Substitutions in a minibinder against phosphoserine phosphatase

The target is phosphoserine phosphatase from Idiomarina loihiensis, an enzyme that converts phosphoserine to serine. The site spans a helical surface of charged and nonpolar side chains, a proline-rich stretch and neighbouring polar loops.

Target sequence: MKHSSGLIVFDMDSTLIHIECIDEIARLNNRYTKVSAITEAAMRGEIDFAESLTQRVACLEGIKESDLESLFSPIPFNPGAKELIQALQAAGWKTALVSGGFTWFANRVQAALNLDAVVANQLEVADGCLTGKVLGDIVDAQVKAEQLQQLAGHWNIPPDRTVAVGDGANDGLMLKAAAVGIAFNAKPALQAIADYSVNSNNLLEILGCLKQSELIEPVI

Starting binder, 65 residues: MSPLEYNREREAEQLEVLRKLDAGEPVKDKKGEPAATPSDRRRERRLAEIRLAFARAVIALKEAQ

Modelled complex:
Amino acid sequence: MKHSSGLIVFDMDSTLIHIECIDEIARLNNRYTKVSAITEAAMRGEIDFAESLTQRVACLEGIKESDLESLFSPIPFNPGAKELIQALQAAGWKTALVSGGFTWFANRVQAALNLDAVVANQLEVADGCLTGKVLGDIVDAQVKAEQLQQLAGHWNIPPDRTVAVGDGANDGLMLKAAAVGIAFNAKPALQAIADYSVNSNNLLEILGCLKQSELIEPVI
Amino acid sequence: MSPLEYNREREAEQLEVLRKLDAGEPVKDKKGEPAATPSDRRRERRLAEIRLAFARAVIALKEAQ
Repeated sequence: MKHSSGLIVFDMDSTLIHIECIDEIARLNNRYTKVSAITEAAMRGEIDFAESLTQRVACLEGIKESDLESLFSPIPFNPGAKELIQALQAAGWKTALVSGGFTWFANRVQAALNLDAVVANQLEVADGCLTGKVLGDIVDAQVKAEQLQQLAGHWNIPPDRTVAVGDGANDGLMLKAAAVGIAFNAKPALQAIADYSVNSNNLLEILGCLKQSELIEPVI
Repeated sequence: MSPLEYNREREAEQLEVLRKLDAGEPVKDKKGEPAATPSDRRRERRLAEIRLAFARAVIALKEAQ
């Protein structure tokens, strides 16, 4: 083996990009008050993630799909995102995005970073407008963990060469499912279960975690 | 709203977050929870700085077109 391949799986919102797409869609269209109220109810434990997502997306009914372009021109990458992905791809790694966010955004991140796979929730669009519905099964914390394992199997990546990166509560199972879990600018609850915490402005610092774990070799 | 209007509003929001952090005033995270500890407040500052720099870069790009 000329070099050991690996799999790295990223969350999108607040990890590869510095925004929460659902909140910014809502802000564009004066619906943030409704959406944030639902988020707060979920944080109090009054509704679960899937119910919260369904209700928040319902608030987006009638928003023009074309308005989403305002959020991604350019894509709001966290600093170091492109450099990190390029370094991993040059090292022969598979790169994937598995997100509770939306395919409209995730597909554009995939194209910009040349990611090998994307899994995200699909917003229903009819007549150029959001219908307020999510199509298909919800990508929740359990689905994220399962997708990491399925992608590793698909590409024949050994379980001990898998990495997961996230920031939020719905990333906990995915981080535990990976051989190396990395919390990026995350709250203490996620940091407590991660193997590394990166508290900085730059995603490229994750490369140091991978070198420390001996998952990626020094250039020289 | 337009990309320029959106980013000017984001710029103003992040400047206000940074002002509140500097003044020791309450700041909420993206989930609506208070940034209560010094660690929480440092995390909100990092996010605000990233978002502010991004918004300013987009504004400059759009105004040059």

The binder meets the site with two helices and the loop between them. Residues belong to the binder unless marked as the target's. Every structure and outcome here is computed, with nothing measured in a laboratory. Each round is compared with the incumbent, the best design so far.

Round 1. In the Pro3Gln/Lys30Thr variant, predicted recognition of the target is better. On the first helix, Gln3 keeps proline's contact with target Ser70 and adds hydrogen bonds to the target backbone at Ser70 and Ser73. In the loop, Lys31 takes over Lys30's salt bridges to target Glu20 and Asp167. Neither substitution can be credited alone, and both carry forward.

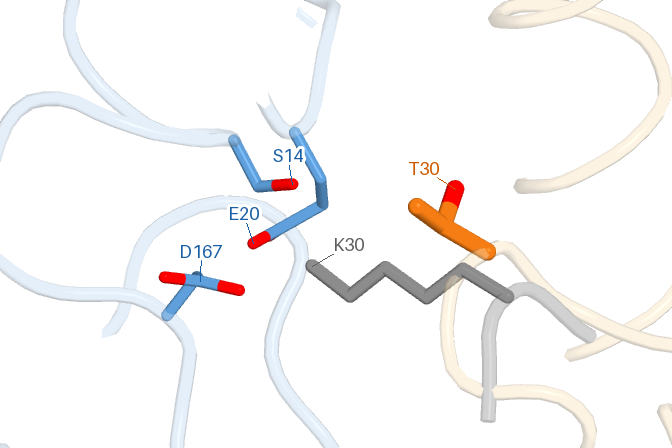
Lys30Thr beside target Ser14, Glu20 and Asp167, with the old side chain gray, the new one orange and target residues blue. In every panel, a dashed line is a polar contact in that particular model; some don't hold up in repeat predictions, and the text doesn't count them.

Round 2. Lys31Ser weakens predicted affinity. Serine reaches target Met43, Arg44 and Lys187, but these uncharged interactions apparently cannot replace the salt bridges to target Glu20 and Asp167. The incumbent stays.

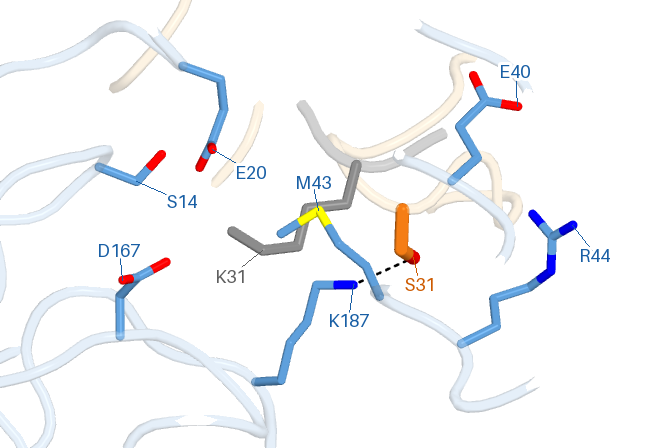
Lys31Ser among target Glu20, Met43, Arg44, Asp167 and Lys187.

Round 3. The call for Met1Trp is that modelled binding is far down. Tryptophan still rests against target Leu28, but the backbone hydrogen bond between them disappears, as does Gln3's bond to target Ser70. The bulky ring may unsettle the start of the first helix.

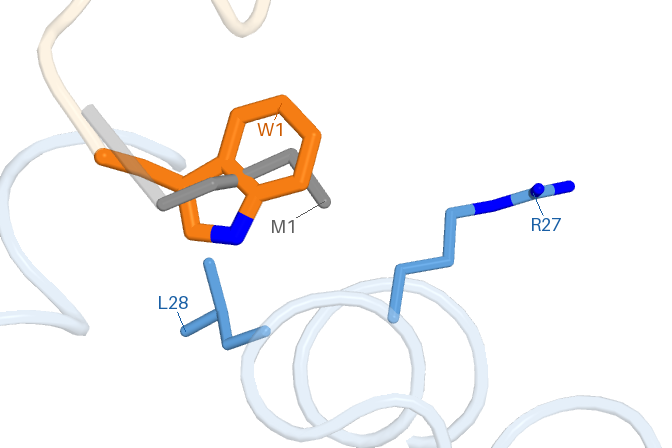
Met1Trp beside target Arg27 and Leu28.

Round 4. With Lys31Thr, computed recognition is poorer. Threonine lies against target Met43, Arg44 and Lys187 and gives up lysine's salt bridges. As with serine, Met1 and Tyr6 also leave target Leu28. A small neutral side chain seems insufficient here.

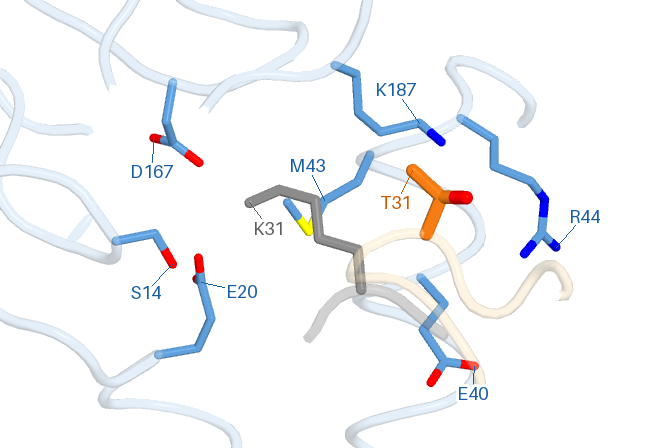
Lys31Thr with target Glu20, Met43, Arg44, Asp167 and Lys187.

Round 5. Tyr6Ala/Arg46Gln/Arg51Lys greatly weakens expected affinity. Alanine removes Tyr6's hydrogen bond to target Glu24 and its packing against target Leu28 and Leu71. On the second helix, positions 46 and 51 lose their bonds to the target backbone at Asn199 and His18, respectively. Uncovering the leucines is plausibly costly, but its share is not isolated.

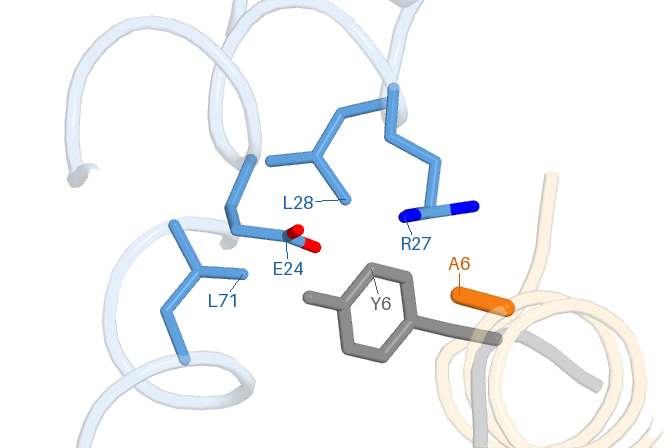
Tyr6Ala facing target Glu24, Arg27, Leu28 and Leu71.

Round 6. For Thr30Asn, predicted binding is flat, and the incumbent stays. Threonine's packing against target Glu20 gives way to glancing contacts, and Lys31 loses its salt bridges. New contacts from Arg43 to target Ala186 may compensate.

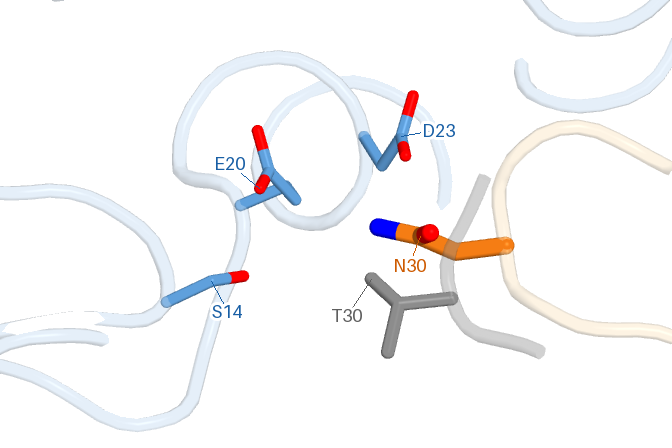
Thr30Asn near target Ser14, Glu20 and Asp23.

Round 7. In the Lys28Asn/Thr30Leu variant, modelled recognition is poorer. Loop position 28 loses a faint contact with target Glu40, and Leu30 only grazes target Glu20 and its surroundings. Lys31's salt bridges vanish too, but round 6 tolerates that, so the contacts do not fully explain the drop.

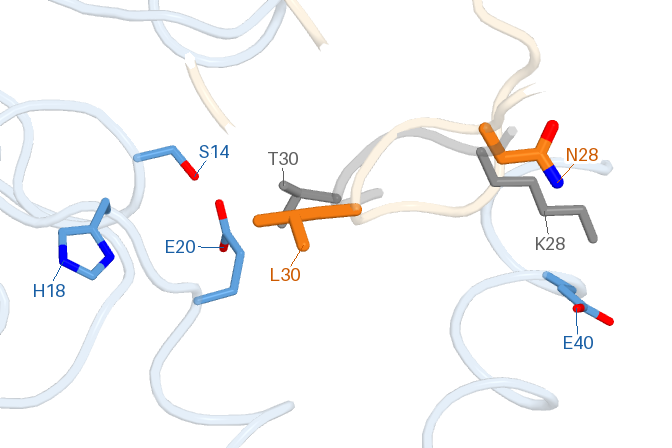
Lys28Asn/Thr30Leu with target Ser14, His18, Glu20 and Glu40.

Round 8. Gln3Thr/Arg46Leu lowers predicted affinity. Threonine appears too short to keep glutamine's bonds to target Ser70 and Ser73. Leucine sits against target Ser200 and Asn201, but its side chain cannot donate arginine's hydrogen bond to target Asn199. Either loss could matter.

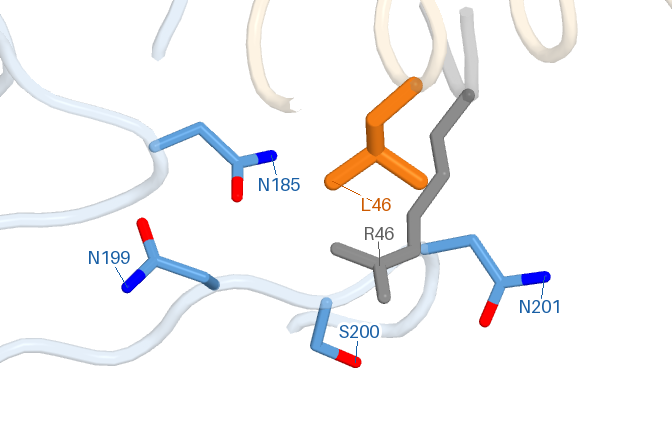
Arg46Leu beside target Asn185, Asn199, Ser200 and Asn201.

Round 9. The call for Gln3Pro/Asp29Asn/Glu33Asp is that computed binding is sharply down. Proline gives up Gln3's hydrogen bonds, neutral Asn29 loses the salt bridge to target Lys187, and the shorter Asp33 withdraws from target Met43. The damage may be spread across helix and loop.

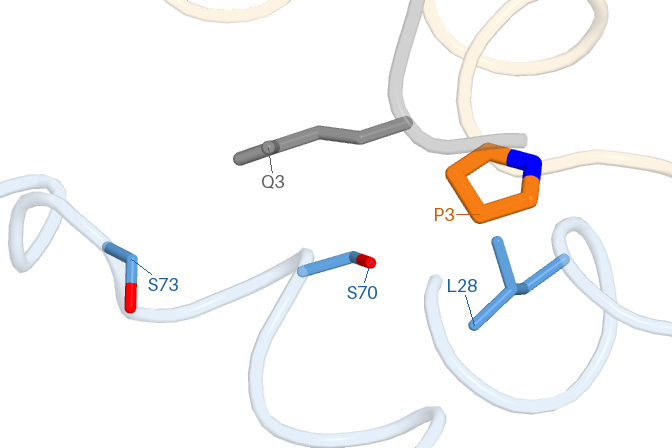
Gln3Pro with target Leu28, Ser70 and Ser73.

Round 10. In the Lys31Asp variant, predicted recognition is better, making it the incumbent. Reversing the charge changes partners: position 31 leaves target Glu20 and Asp167 to pair with target Lys187 and rest against target Met43. Arg43 and Arg46 also gain hydrogen bonds to target Asn185. With Asp29 already engaging that lysine, a second carboxylate plausibly seats this region better.

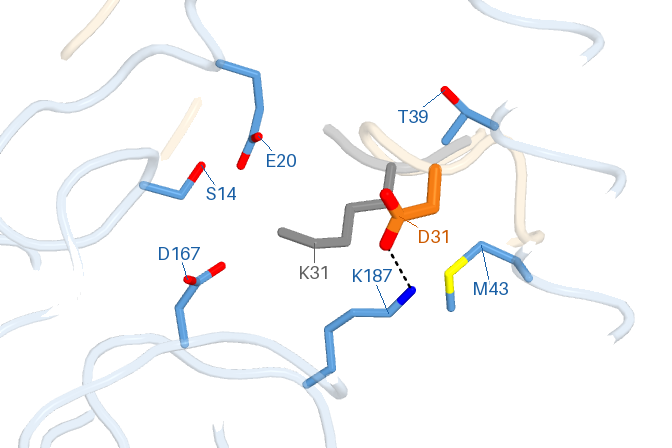
Lys31Asp among target Glu20, Met43, Asp167 and Lys187.

Round 11. Leu47Asn/Phe54His leaves expected affinity about as it is and is not kept. On the second helix, Asn47 turns a marginal contact with target Asn185 into a hydrogen bond. His54 retains target His18, Pro74 and Pro76 but loses target Ile75. A polar gain may offset poorer packing, or both may be neutral.

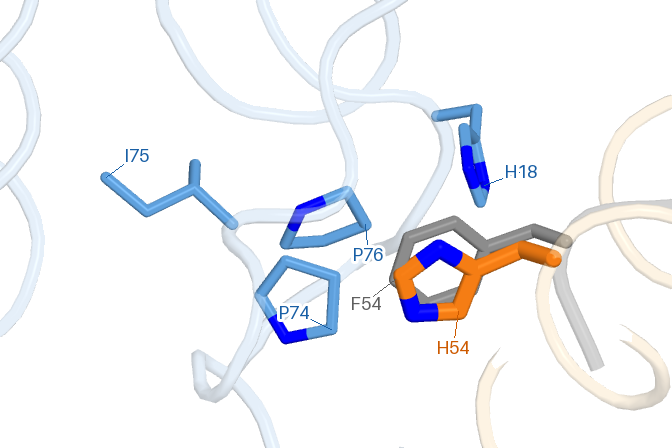
Phe54His against target His18, Pro74, Ile75 and Pro76.

Round 12. For Gln14Asn/Leu47Asn/Ile50Val, modelled binding is slightly up, and all three carry forward. Asn47 again bonds to target Asn185, while the smaller Val50 keeps isoleucine's contacts with target His18, Pro79 and Asn201. Position 14, on the first helix, has no lasting target contact in either form. The new bond is a plausible contributor, though it is not isolated.

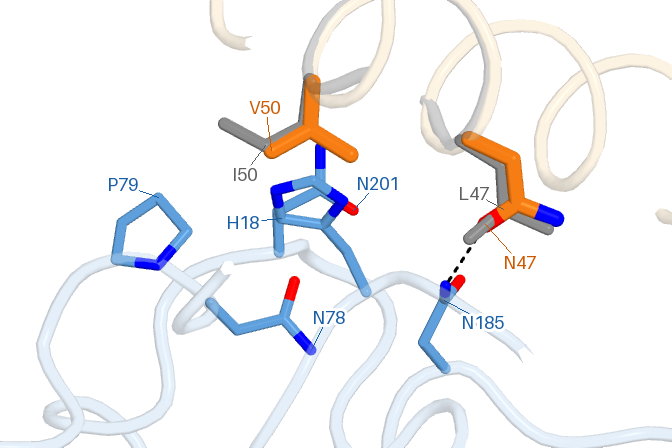
Leu47Asn/Ile50Val with target His18, Pro79, Asn185 and Asn201.

Round 13. With Asp31Tyr, computed recognition is intact but no better, so Asp31 stays. Tyrosine trades the salt bridge for hydrogen bonds to target Glu20 and Asp167 and packing across target Thr39, Met43 and Lys187. A large polar ring can apparently stand in for charge here.

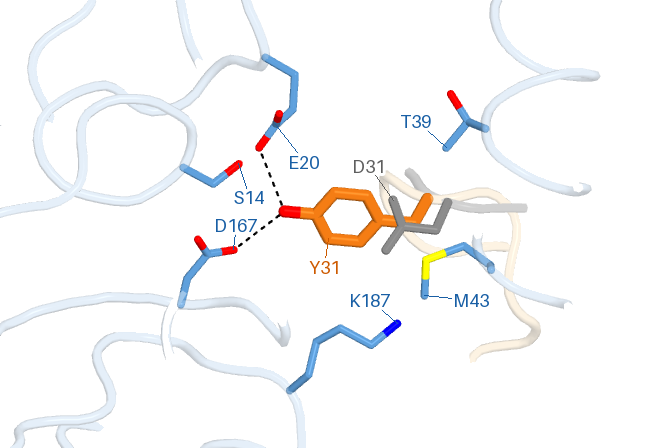
Asp31Tyr among target Glu20, Thr39, Met43, Asp167 and Lys187.

Round 14. Gln3Pro/Leu61Glu weakens predicted affinity. Proline again forfeits the bonds to target Ser70 and Ser73, and Met1 loses its backbone bond to target Leu28. Position 61, on the second helix, stays off the interface, so Pro3 is the likelier cause, although an indirect effect of Glu61 remains possible.

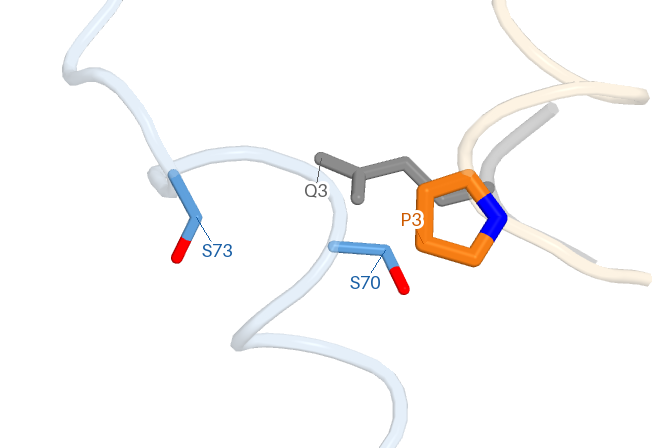
Gln3Pro beside target Ser70 and Ser73.

Round 15. The call for Thr30Ile is that expected binding is flat, and Thr30 stays. In this incumbent threonine only brushes target Asp23 and Tyr32, whereas isoleucine leans on target Glu20. Gains and losses elsewhere may cancel, and position 30 itself seems to contribute little.

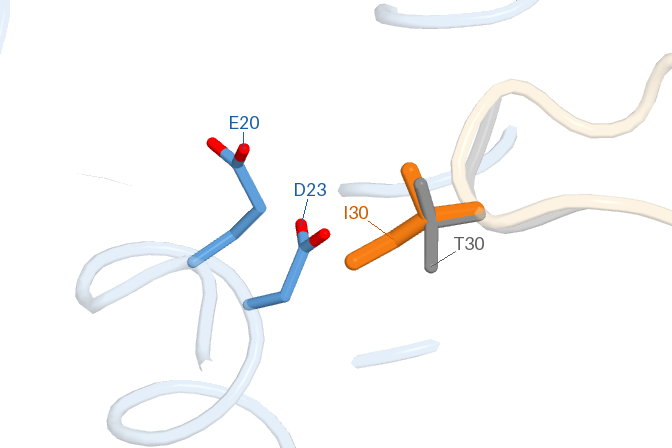
Thr30Ile near target Glu20 and Asp23.

Round 16. In the Arg10Ser/Asp31Tyr/Phe54Tyr variant, predicted recognition is slightly poorer. On the first helix, serine loses Arg10's salt bridge to target Glu24 and its contact with target Arg27. Tyr31 keeps packing but gives up the salt bridge to target Lys187. Tyr54 leaves target Ile75 while bonding to the target backbone at Leu71 and Pro74, which may soften those losses.

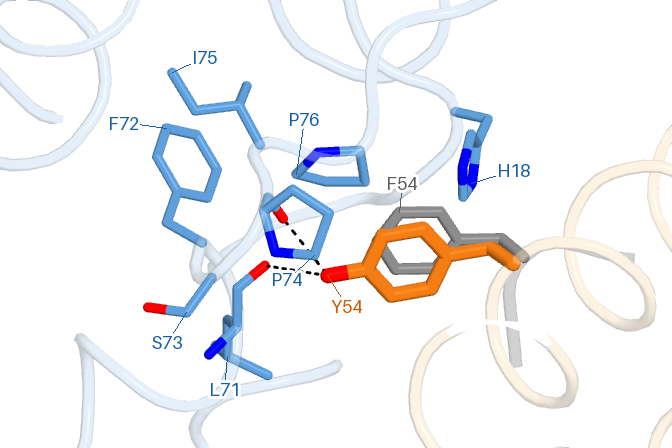
Phe54Tyr with target His18, Leu71, Pro74, Ile75 and Pro76.

Round 17. Gln3Arg/Val50Tyr severely weakens computed affinity. The binder cannot be placed reliably, so there are no new contacts to interpret. Tyrosine might overfill valine's space among target His18, Pro79 and Asn201, or arginine might disrupt Gln3's hydrogen bonding, but both ideas are conjecture.

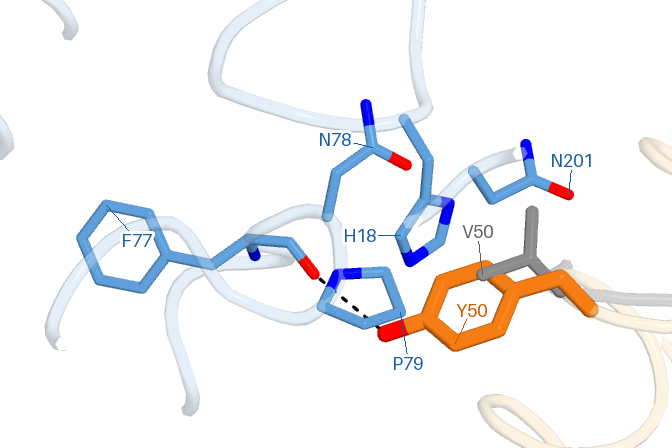
Val50Tyr with target His18, Pro79 and Asn201.

Round 18. For Asp31Tyr/Glu33Tyr/Asn47Gln, modelled binding is down. Tyr33 bonds to the target backbone at Met43 and Arg44, where glutamate makes little contact. However, neither position 29 nor 31 now forms a salt bridge with target Lys187, and the longer Gln47 loses the bond to target Asn185. These losses probably outweigh the gain.

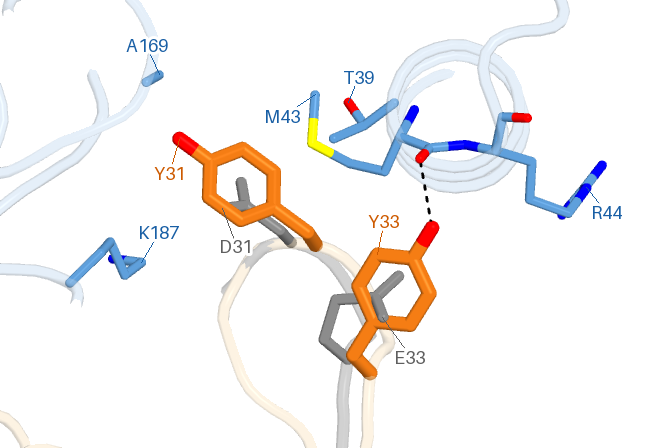
Asp31Tyr/Glu33Tyr beside target Thr39, Met43, Arg44 and Lys187.

The best design overall is the incumbent from round 12, which carries Pro3Gln/Gln14Asn/Lys30Thr/Lys31Asp/Leu47Asn/Ile50Val. It is predicted to bind far better than the starting design, and its interface is modelled with confidence.

Final sequence: MSQLEYNREREAENLEVLRKLDAGEPVKDTDGEPAATPSDRRRERRNAEVRLAFARAVIALKEAQ

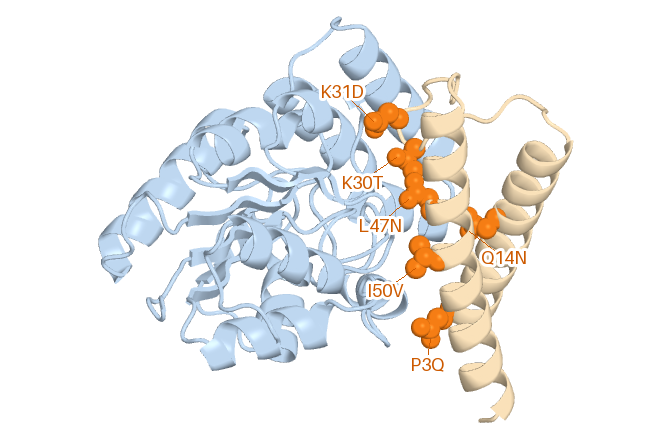
The whole final complex, with the target pale blue, the binder pale orange and side chains that differ from the start as orange spheres.

At the binder's N-terminal end, the predictions favor Met1 against target Leu28 and a glutamine at position 3 to reach the target backbone at Ser70 and Ser73. Tyr6 covers target Leu28 and Leu71 while bonding to target Glu24. Arg10 and Glu13 complement the charges of target Glu24 and Arg27, although Glu13 is never varied.

In the loop, they favor aspartates at positions 29 and 31 around target Lys187. Tyrosine at 31 does about as well as a single substitution, and position 30 accepts threonine, asparagine or isoleucine. On the second helix, the favored design offers hydrogen bonds from Arg43, Arg46 and Asn47 to target Asn185, and from Arg51 to target His18. A compact aliphatic residue at 50, an aromatic ring at 54 and Val58 cover the target's proline-rich stretch.

The clearest things to avoid, by these predictions, are tryptophan at position 1 and serine or threonine at 31. Replacing Gln3, Tyr6 or Arg46, neutralizing Asp29 and putting a large ring at 50 are also disfavored, though that evidence comes only from combined substitutions.